Q: The target is an ACT domain-containing protein from Oscillospiraceae, possibly just one domain of it: MQMKQLTVFIENRLGRLEEVTETLSAANINIICISLSDTGEYGMLRMIVSQPAAAVDALAASGFSAVLGDVIAVKLPHHFGALKGLSGQLSENGIDIKYMYALTSGENAAIVIKTSDNDKAEAVLSGEHELLSAVDVYNM

The starting design is a 65-residue minibinder: DEIEEMIEEFKKLSKNPEKIEVLEEYVKKKREEGSKDAERRIKAGLRAAILAVKFMGDDFTFSPN

Backbone model:
Amino acid sequence: MQMKQLTVFIENRLGRLEEVTETLSAANINIICISLSDTGEYGMLRMIVSQPAAAVDALAASGFSAVLGDVIAVKLPHHFGALKGLSGQLSENGIDIKYMYALTSGENAAIVIKTSDNDKAEAVLSGEHELLSAVDVYNM
Amino acid sequence: DEIEEMIEEFKKLSKNPEKIEVLEEYVKKKREEGSKDAERRIKAGLRAAILAVKFMGDDFTFSPN
């Protein structure tokens, strides 16, 4: 099972991140986790939000540029080596991890991952790892 | 026409005919709705699609609203 990730391209200009968060808040959309990276001219803001389609609409209405993508949320046990096992399993099946970031809540740590082939990654991981649905993530 | 220029830029970048079709339908739909913020929405969506192709390849969903 895969989740929707919201990606927002923000100009490298003061206050743009605050405007994005205010836009989402005004639309009653929760930000569950967030990761920002820099592409030079634009920042790329990756988010898990409570209402992905509504978020794209609210952002577009305010003139922000956003798209949706599919990502996998994987629950991690609280011990060393869990990520190595996941990474090795994907690598053995010819799947690259494009990026990952923390989807952390108290006792229920998880990661968001994007791979070169998410459909195959989902199939490969589902037997030995706990994959989280959108409902699971929203209830963490 | 800036919107037409952006559409042509996306077509040069994308290798996915289905995404091009979805984008063109989105533009048509927003123009037909006639809202006063239609141009802003169209430009935001087109810029999103262009930047997504540049930095993410075809690995994204354009989600028309």
């Amino acid at each position: 099972m895969q989740m929707k990730q919201l990606t927002v391209f923000i100009e490298n200009r003061l206050g743009r991140l605050e405007e994005v968060t205010e836009t989402l808040s005004a639309a009653n959309i929760n930000i569950i986790c967030i990761s920002l990276s820099d592409t030079g001219e634009y920042g790329m803001l990756r988010m898990i939000v409570s209402q992905p389609a509504a978020a794209v609409d609210a952002l577009a209405a305010s003139g922000f540029s956003a798209v949706l993508g599919d990502v996998i949320a994987v629950k991690l046990p609280h011990h060393f080596g869990a990520l190595k096992g996941l990474s090795g399993q994907l690598s053995e099946n010819g799947i690259d991890i494009k990026y990952m970031y923390a989807l952390t809540s108290g006792e229920n740590a998880a990661i968001v991952i994007k791979t070169s082939d998410n459909d195959k990654a989902e199939a490969v991981l589902s037997g030995e790892h706990e994959l989280l649905s959108a409902v699971d993530v929203y209830n963490m | 026409d800036e919107i037409e220029e952006m559409i042509e830029e996306f077509k040069k970048l994308s290798k996915n005919p289905e995404k091009i079709e979805v984008l063109e339908e989105y533009v048509k739909k927003k123009r037909e709705e006639g809202s006063k913020d239609a141009e802003r929405r169209i430009k935001a969506g087109l810029r999103a699609a262009i930047l997504a192709v540049k930095f993410m390849g075809d690995d994204f969903t354009f989600s028309p609203n």

Where does it sit?

A: Its third helix and the following loop lie across target strands bearing Phe9, Met44 and Val67, and against a target helix bearing Asp57 and Ala61. All structures and binding effects here come from computation, not measurement.

Q: Is binding diminished in the binder variant Arg40Lys/Arg47Phe/Leu51Tyr?

A: Yes, greatly diminished in the prediction. In the parent's third helix, Arg40 hydrogen-bonds to the backbone of target Ala61, Arg47 rests on target Ser65, and Leu51 meets target Phe9 and Tyr42. The variant cannot be placed reliably, so its contacts are unknown. The parent stays.

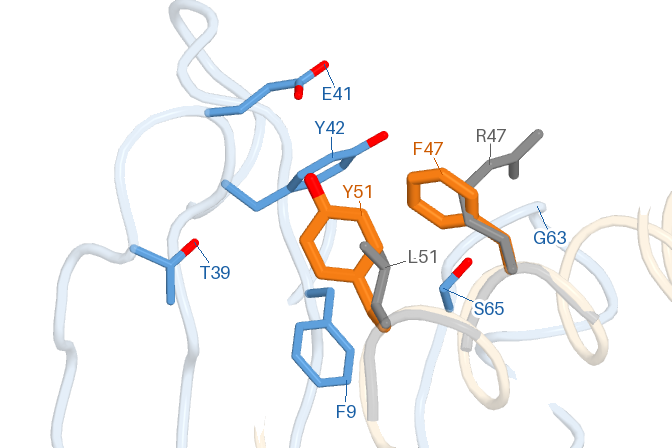
Leu51Tyr and Arg47Phe near target Phe9, Tyr42 and Ser65, with old side chains gray, new ones orange and target residues blue. Here and below, any dashes link polar atoms that lie close in one sampled model; some don't hold up in repeat predictions, and the text doesn't count them.

Q: Tell me what Arg41Phe/Ala49Ser/Ala52Val does to affinity.

A: It lowers predicted affinity sharply, leaving no dependable pose. Binder Arg41 forms a salt bridge with target Asp57, which phenylalanine cannot replace. Both alanines sit by target Val67, Ala49 only grazing it, so crowding may contribute too.

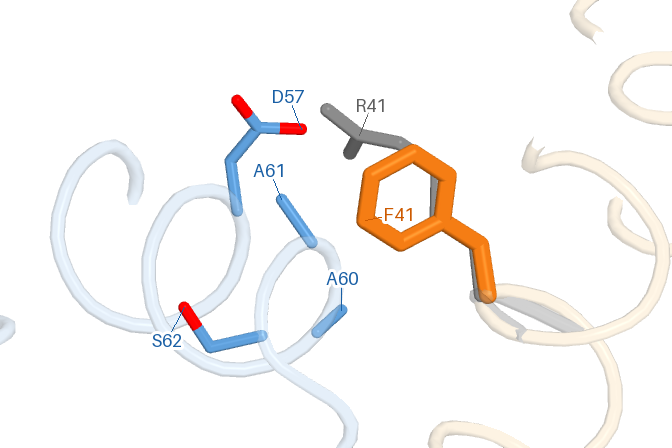
Arg41Phe beside target Asp57, Ala60 and Ala61.

Q: Is Asp37Lys/Leu51Val likely to strengthen binding?

A: No, it is expected to weaken it greatly. Binder Asp37 only brushes target Ala61, while Leu51 lies against target Phe9 and Tyr42. Valine may fall short of those rings, though the charge reversal could also matter.

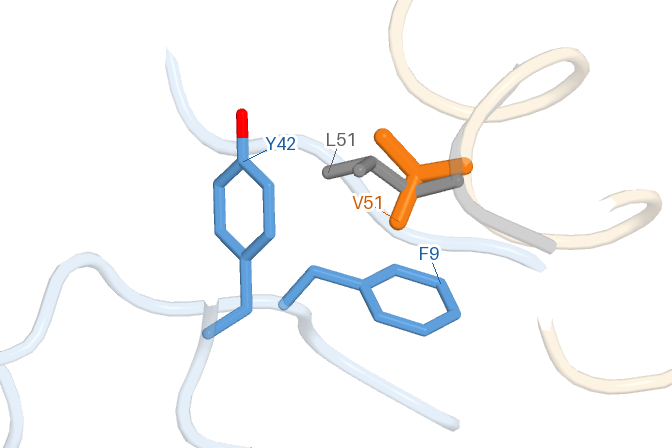
Leu51Val beside target Phe9 and Tyr42.

Q: Is Asp37Gln/Arg47Thr/Phe60Leu deleterious to binding?

A: Yes, severely so in the model. The parent's Arg47 touches target Ser65, and its loop residue Phe60 covers target Val67. Smaller side chains might loosen both contacts, and threonine suits helices poorly, but there is no trustworthy pose to check.

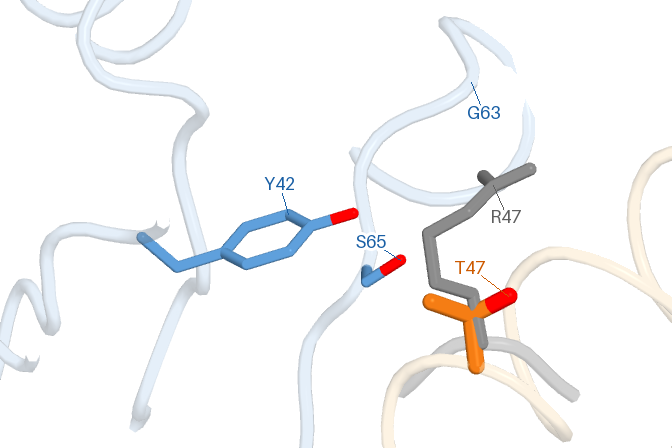
Arg47Thr near target Tyr42, Gly63 and Ser65.

Q: Would swapping the parent for Ala44Ile/Arg47Gln/Ala48Val improve our hit?

A: No, a large predicted setback. Binder Ala44 nestles against target Gly63 and makes a backbone hydrogen bond with target Ser65, while binder Ala48 meets target Ser65 and Ala66. Branched side chains plausibly push the helix away, although the Arg47 substitution may share the blame.

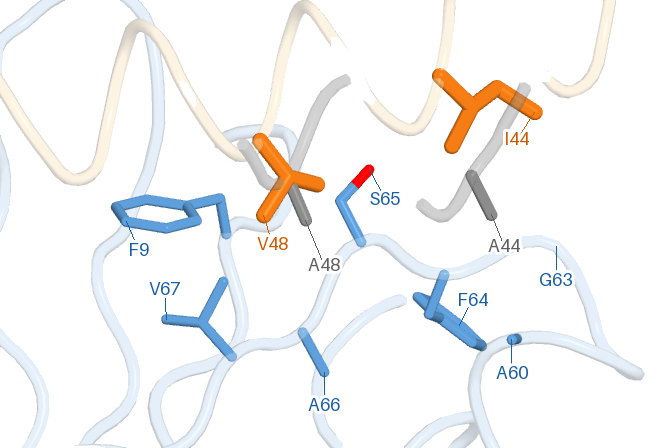
Ala48Val and Ala44Ile by target Gly63, Ser65 and Ala66.

Q: What's the likely effect of Ala44Asn/Ala48Gly?

A: Likely a heavy loss in binding, with no settled pose predicted. Asparagine may crowd target Gly63, while glycine removes the methyl group facing target Ser65 and Ala66 and tends to destabilize helices.

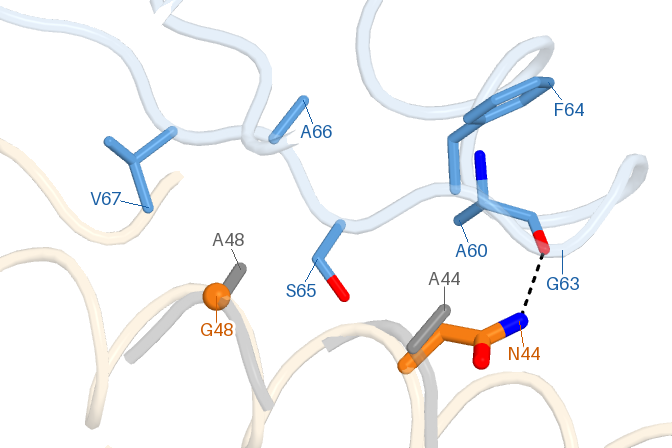
Ala44Asn and Ala48Gly by target Gly63, Ser65 and Ala66.

Q: Is binding diminished in the Asp37Phe/Arg41Tyr/Ala48Ser variant?

A: Yes, computed binding is much diminished. Tyrosine cannot keep the salt bridge to target Asp57, serine brings a hydroxyl into a snug contact, and phenylalanine puts a hydrophobic ring at the rim. Their effects cannot be separated.

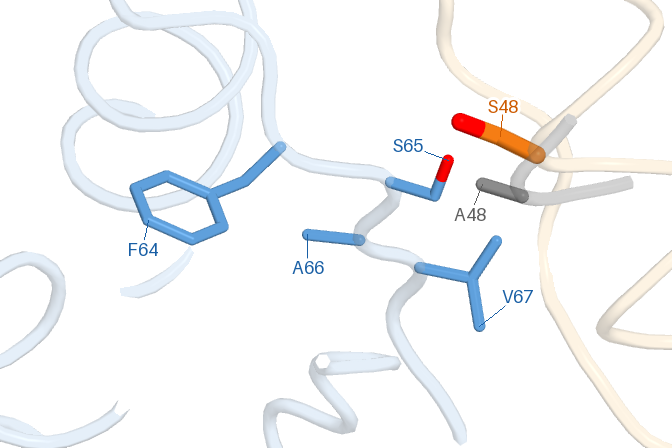
Ala48Ser near target Ser65, Ala66 and Val67.

Q: Tell me what Ala44Glu/Leu51Arg/Ala52Val does to affinity.

A: It lowers modelled affinity steeply. Charges replace nonpolar groups facing target Gly63, Phe9 and Tyr42, and valine adds bulk where binder Ala52 meets target Phe9 and Val67. Any of these could spoil the fit.

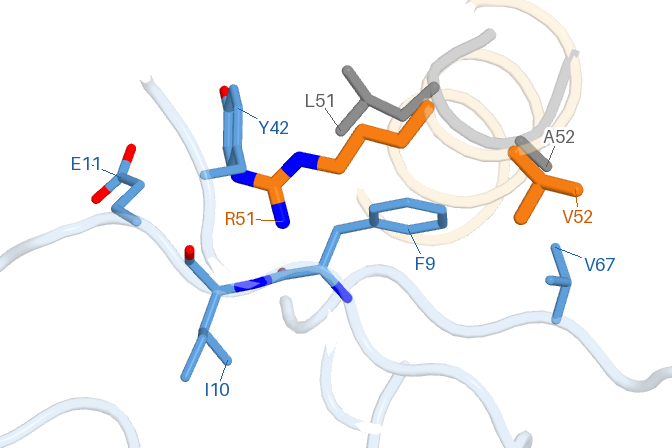
Leu51Arg and Ala52Val near target Phe9, Tyr42 and Val67.

Q: Is Arg40Tyr/Ala44Phe likely to strengthen binding?

A: No, it is predicted to weaken it badly. Both parent residues lie against target Gly63, where the helix approaches the target's backbone. Rings probably lack room there, and binder Arg40's hydrogen bond may be lost.

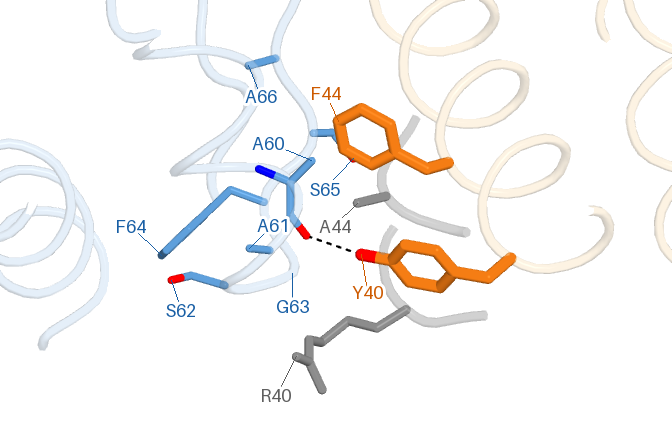
Ala44Phe and Arg40Tyr by target Ala61, Gly63 and Ser65.

Q: Is Ala44Trp/Ala49Trp/Thr61Gln deleterious to binding?

A: Yes, strongly, by prediction, so the starting design remains the parent. Binder Thr61 pairs with target Leu68 backbone to backbone, which glutamine could also do. The bulky tryptophans are therefore likelier culprits, though no reliable pose confirms it.

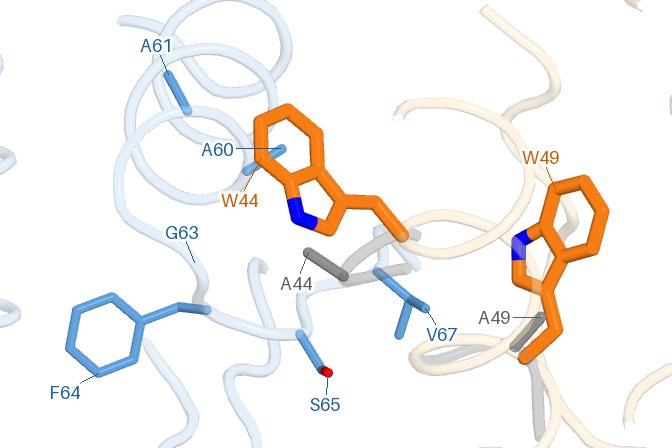
Ala44Trp and Ala49Trp near target Gly63, Ser65 and Val67.

Q: Would swapping the parent for Glu5Arg/Phe55His/Thr61Glu improve our hit?

A: No, it's a lateral change in the model and is not kept. Binder Glu61 retains the backbone bond and adds a salt bridge to target Lys4. Binder His55 keeps phenylalanine's contacts with target Thr39 and Met44 and adds Phe9. However, binder Met56 loses touch with target Val67, perhaps offsetting those gains. Binder position 5 makes no lasting contact.

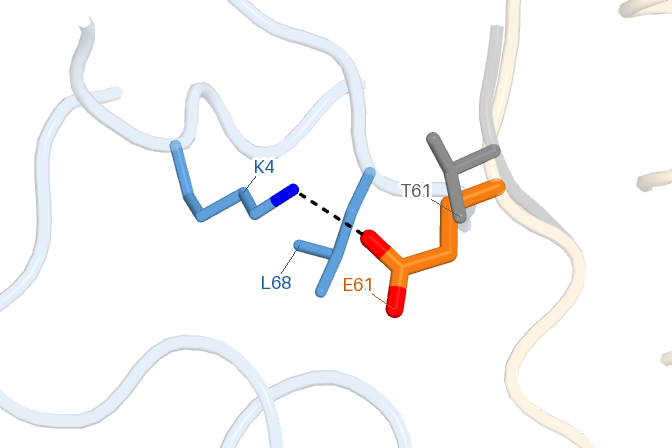
Thr61Glu beside target Lys4 and Leu68.

Q: What's the likely effect of Asp37Glu/Met56Tyr?

A: A large predicted gain in binding, making this the new parent. Where Met56 rests on target Val67, Tyr56 hydrogen-bonds to target Thr7 and Arg46 and lies against Met44 and Tyr99. A ring tipped with a hydroxyl suits this partly polar patch. Binder Arg47 also picks up target Tyr42. Since position 37 still only skims target Ala61, tyrosine is the likelier cause, though this step does not isolate it.

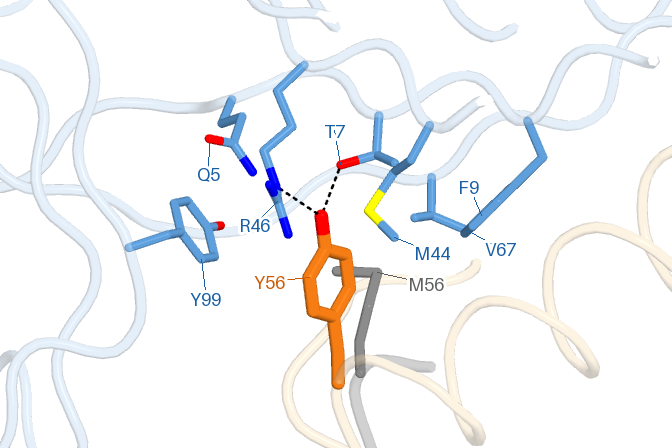
Met56Tyr among target Thr7, Met44, Arg46 and Tyr99.

Q: Is binding diminished in the Glu37Asn/Ala48Leu/Phe55Leu variant?

A: Yes, drastically, as computed, and the parent stays. Leucine may be too big for binder Ala48's place against target Ser65 and Ala66, and a poor substitute for Phe55's ring against target Phe9, Thr39 and Met44. The variant's own placement is uncertain.

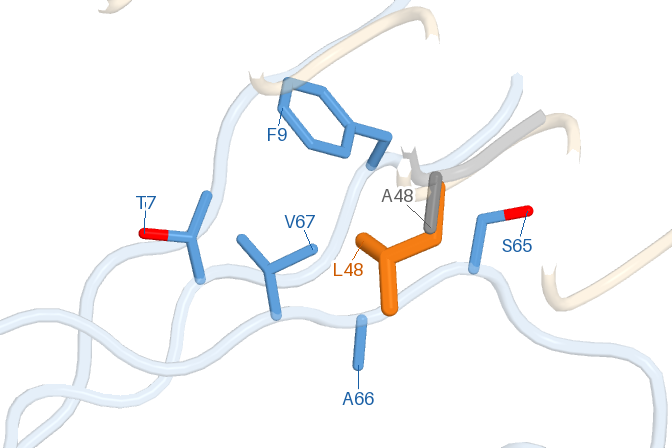
Ala48Leu near target Phe9, Ser65 and Ala66.

Q: Tell me what Phe55His/Thr61Glu/Ser63Val does to affinity.

A: It raises predicted affinity, and all three are carried forward. Binder His55 trades target Phe9 for a hydrogen bond to Tyr42, which binder Arg47 no longer touches. Binder Glu61 again bridges to target Lys4. Where Ser63 hardly reaches target Val56, valine makes hydrophobic contact with it and Leu68. The first two substitutions also appear in the earlier neutral step, so the difference may lie with Val63 or the changed background.

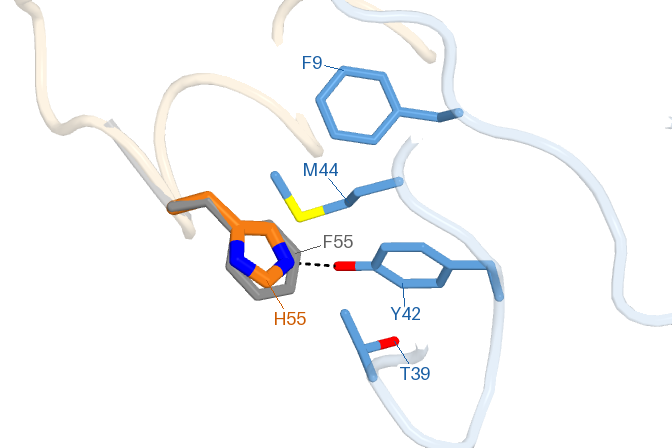
Phe55His among target Phe9, Thr39, Tyr42 and Met44.

Q: Is Glu18Lys/Lys29Arg likely to strengthen binding?

A: No, it is expected to be about neutral, and is not kept. Both positions are in the binder's second helix, without persistent target contact before or after.

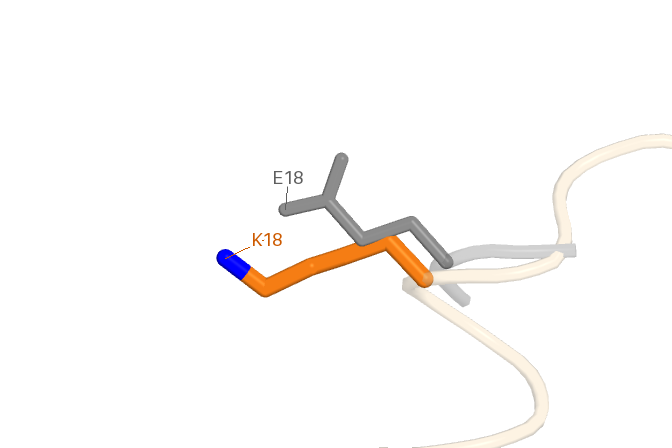
Glu18Lys, with no target residue close enough to draw.

Q: Is Ile7Val/Lys36Glu/Pro64Leu deleterious to binding?

A: No; it is predicted to be advantageous, and becomes the parent. These positions, in the first helix, third helix and end loop, hold no steady target contact in either design. Elsewhere, binder Val63 gains target Ala53 and binder Asn65 hydrogen-bonds to target Asp57, although binder Glu61 nears the like-charged target Asp70. The loop may settle differently, but the contacts do not identify which substitution helps.

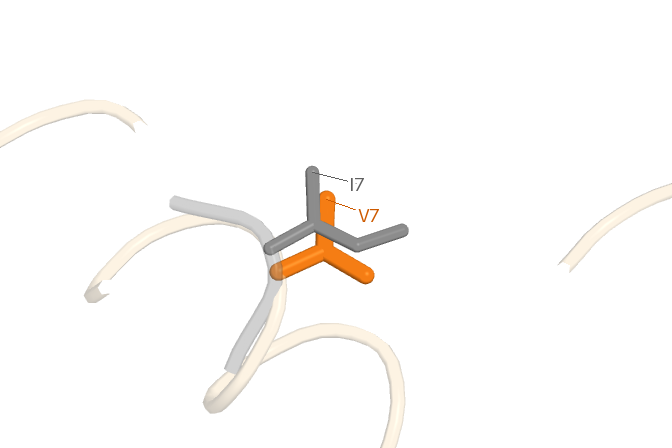
Ile7Val, with no target residue close enough to draw.

Q: Which design is best overall?

A: That last variant, predicted to bind far better than the start. It carries Ile7Val/Lys36Glu/Asp37Glu/Phe55His/Met56Tyr/Thr61Glu/Ser63Val/Pro64Leu, giving: DEIEEMVEEFKKLSKNPEKIEVLEEYVKKKREEGSEEAERRIKAGLRAAILAVKHYGDDFEFVLN

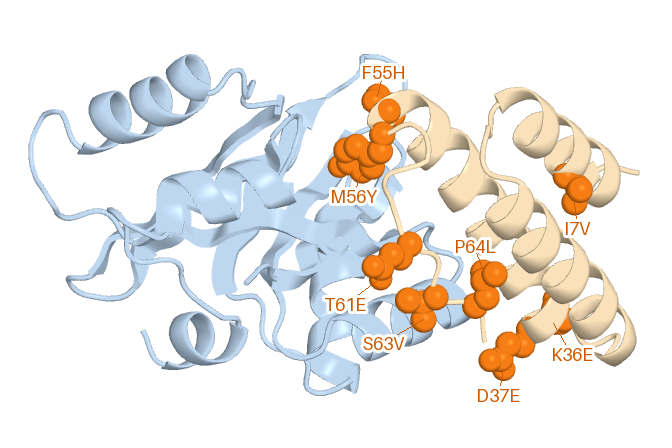
The final complex, target pale blue and binder pale orange, with side chains that differ from the start as orange spheres.

Q: What does this target want from a binder?

A: The predictions favor a close-fitting helix with alanine at 44, 48 and 52, arginine at 40 and 41 for target Ala61 and Asp57, Arg47 against target Ser65, and Leu51 against target Phe9 and Tyr42. They favor an aromatic ring at 55 and tyrosine at 56, reaching target Thr7 and Arg46.

In the binder's loop, they favor acidic residues at 59 and 61 for target Lys114 and Lys4, backbone pairing with target Leu68, and hydrophobic side chains at 60 and 63.

Every step combines substitutions, so these individual preferences are inferences. The predictions argue against enlarging the contacting alanines, shortening Leu51 or making it polar, and giving up the interface arginines.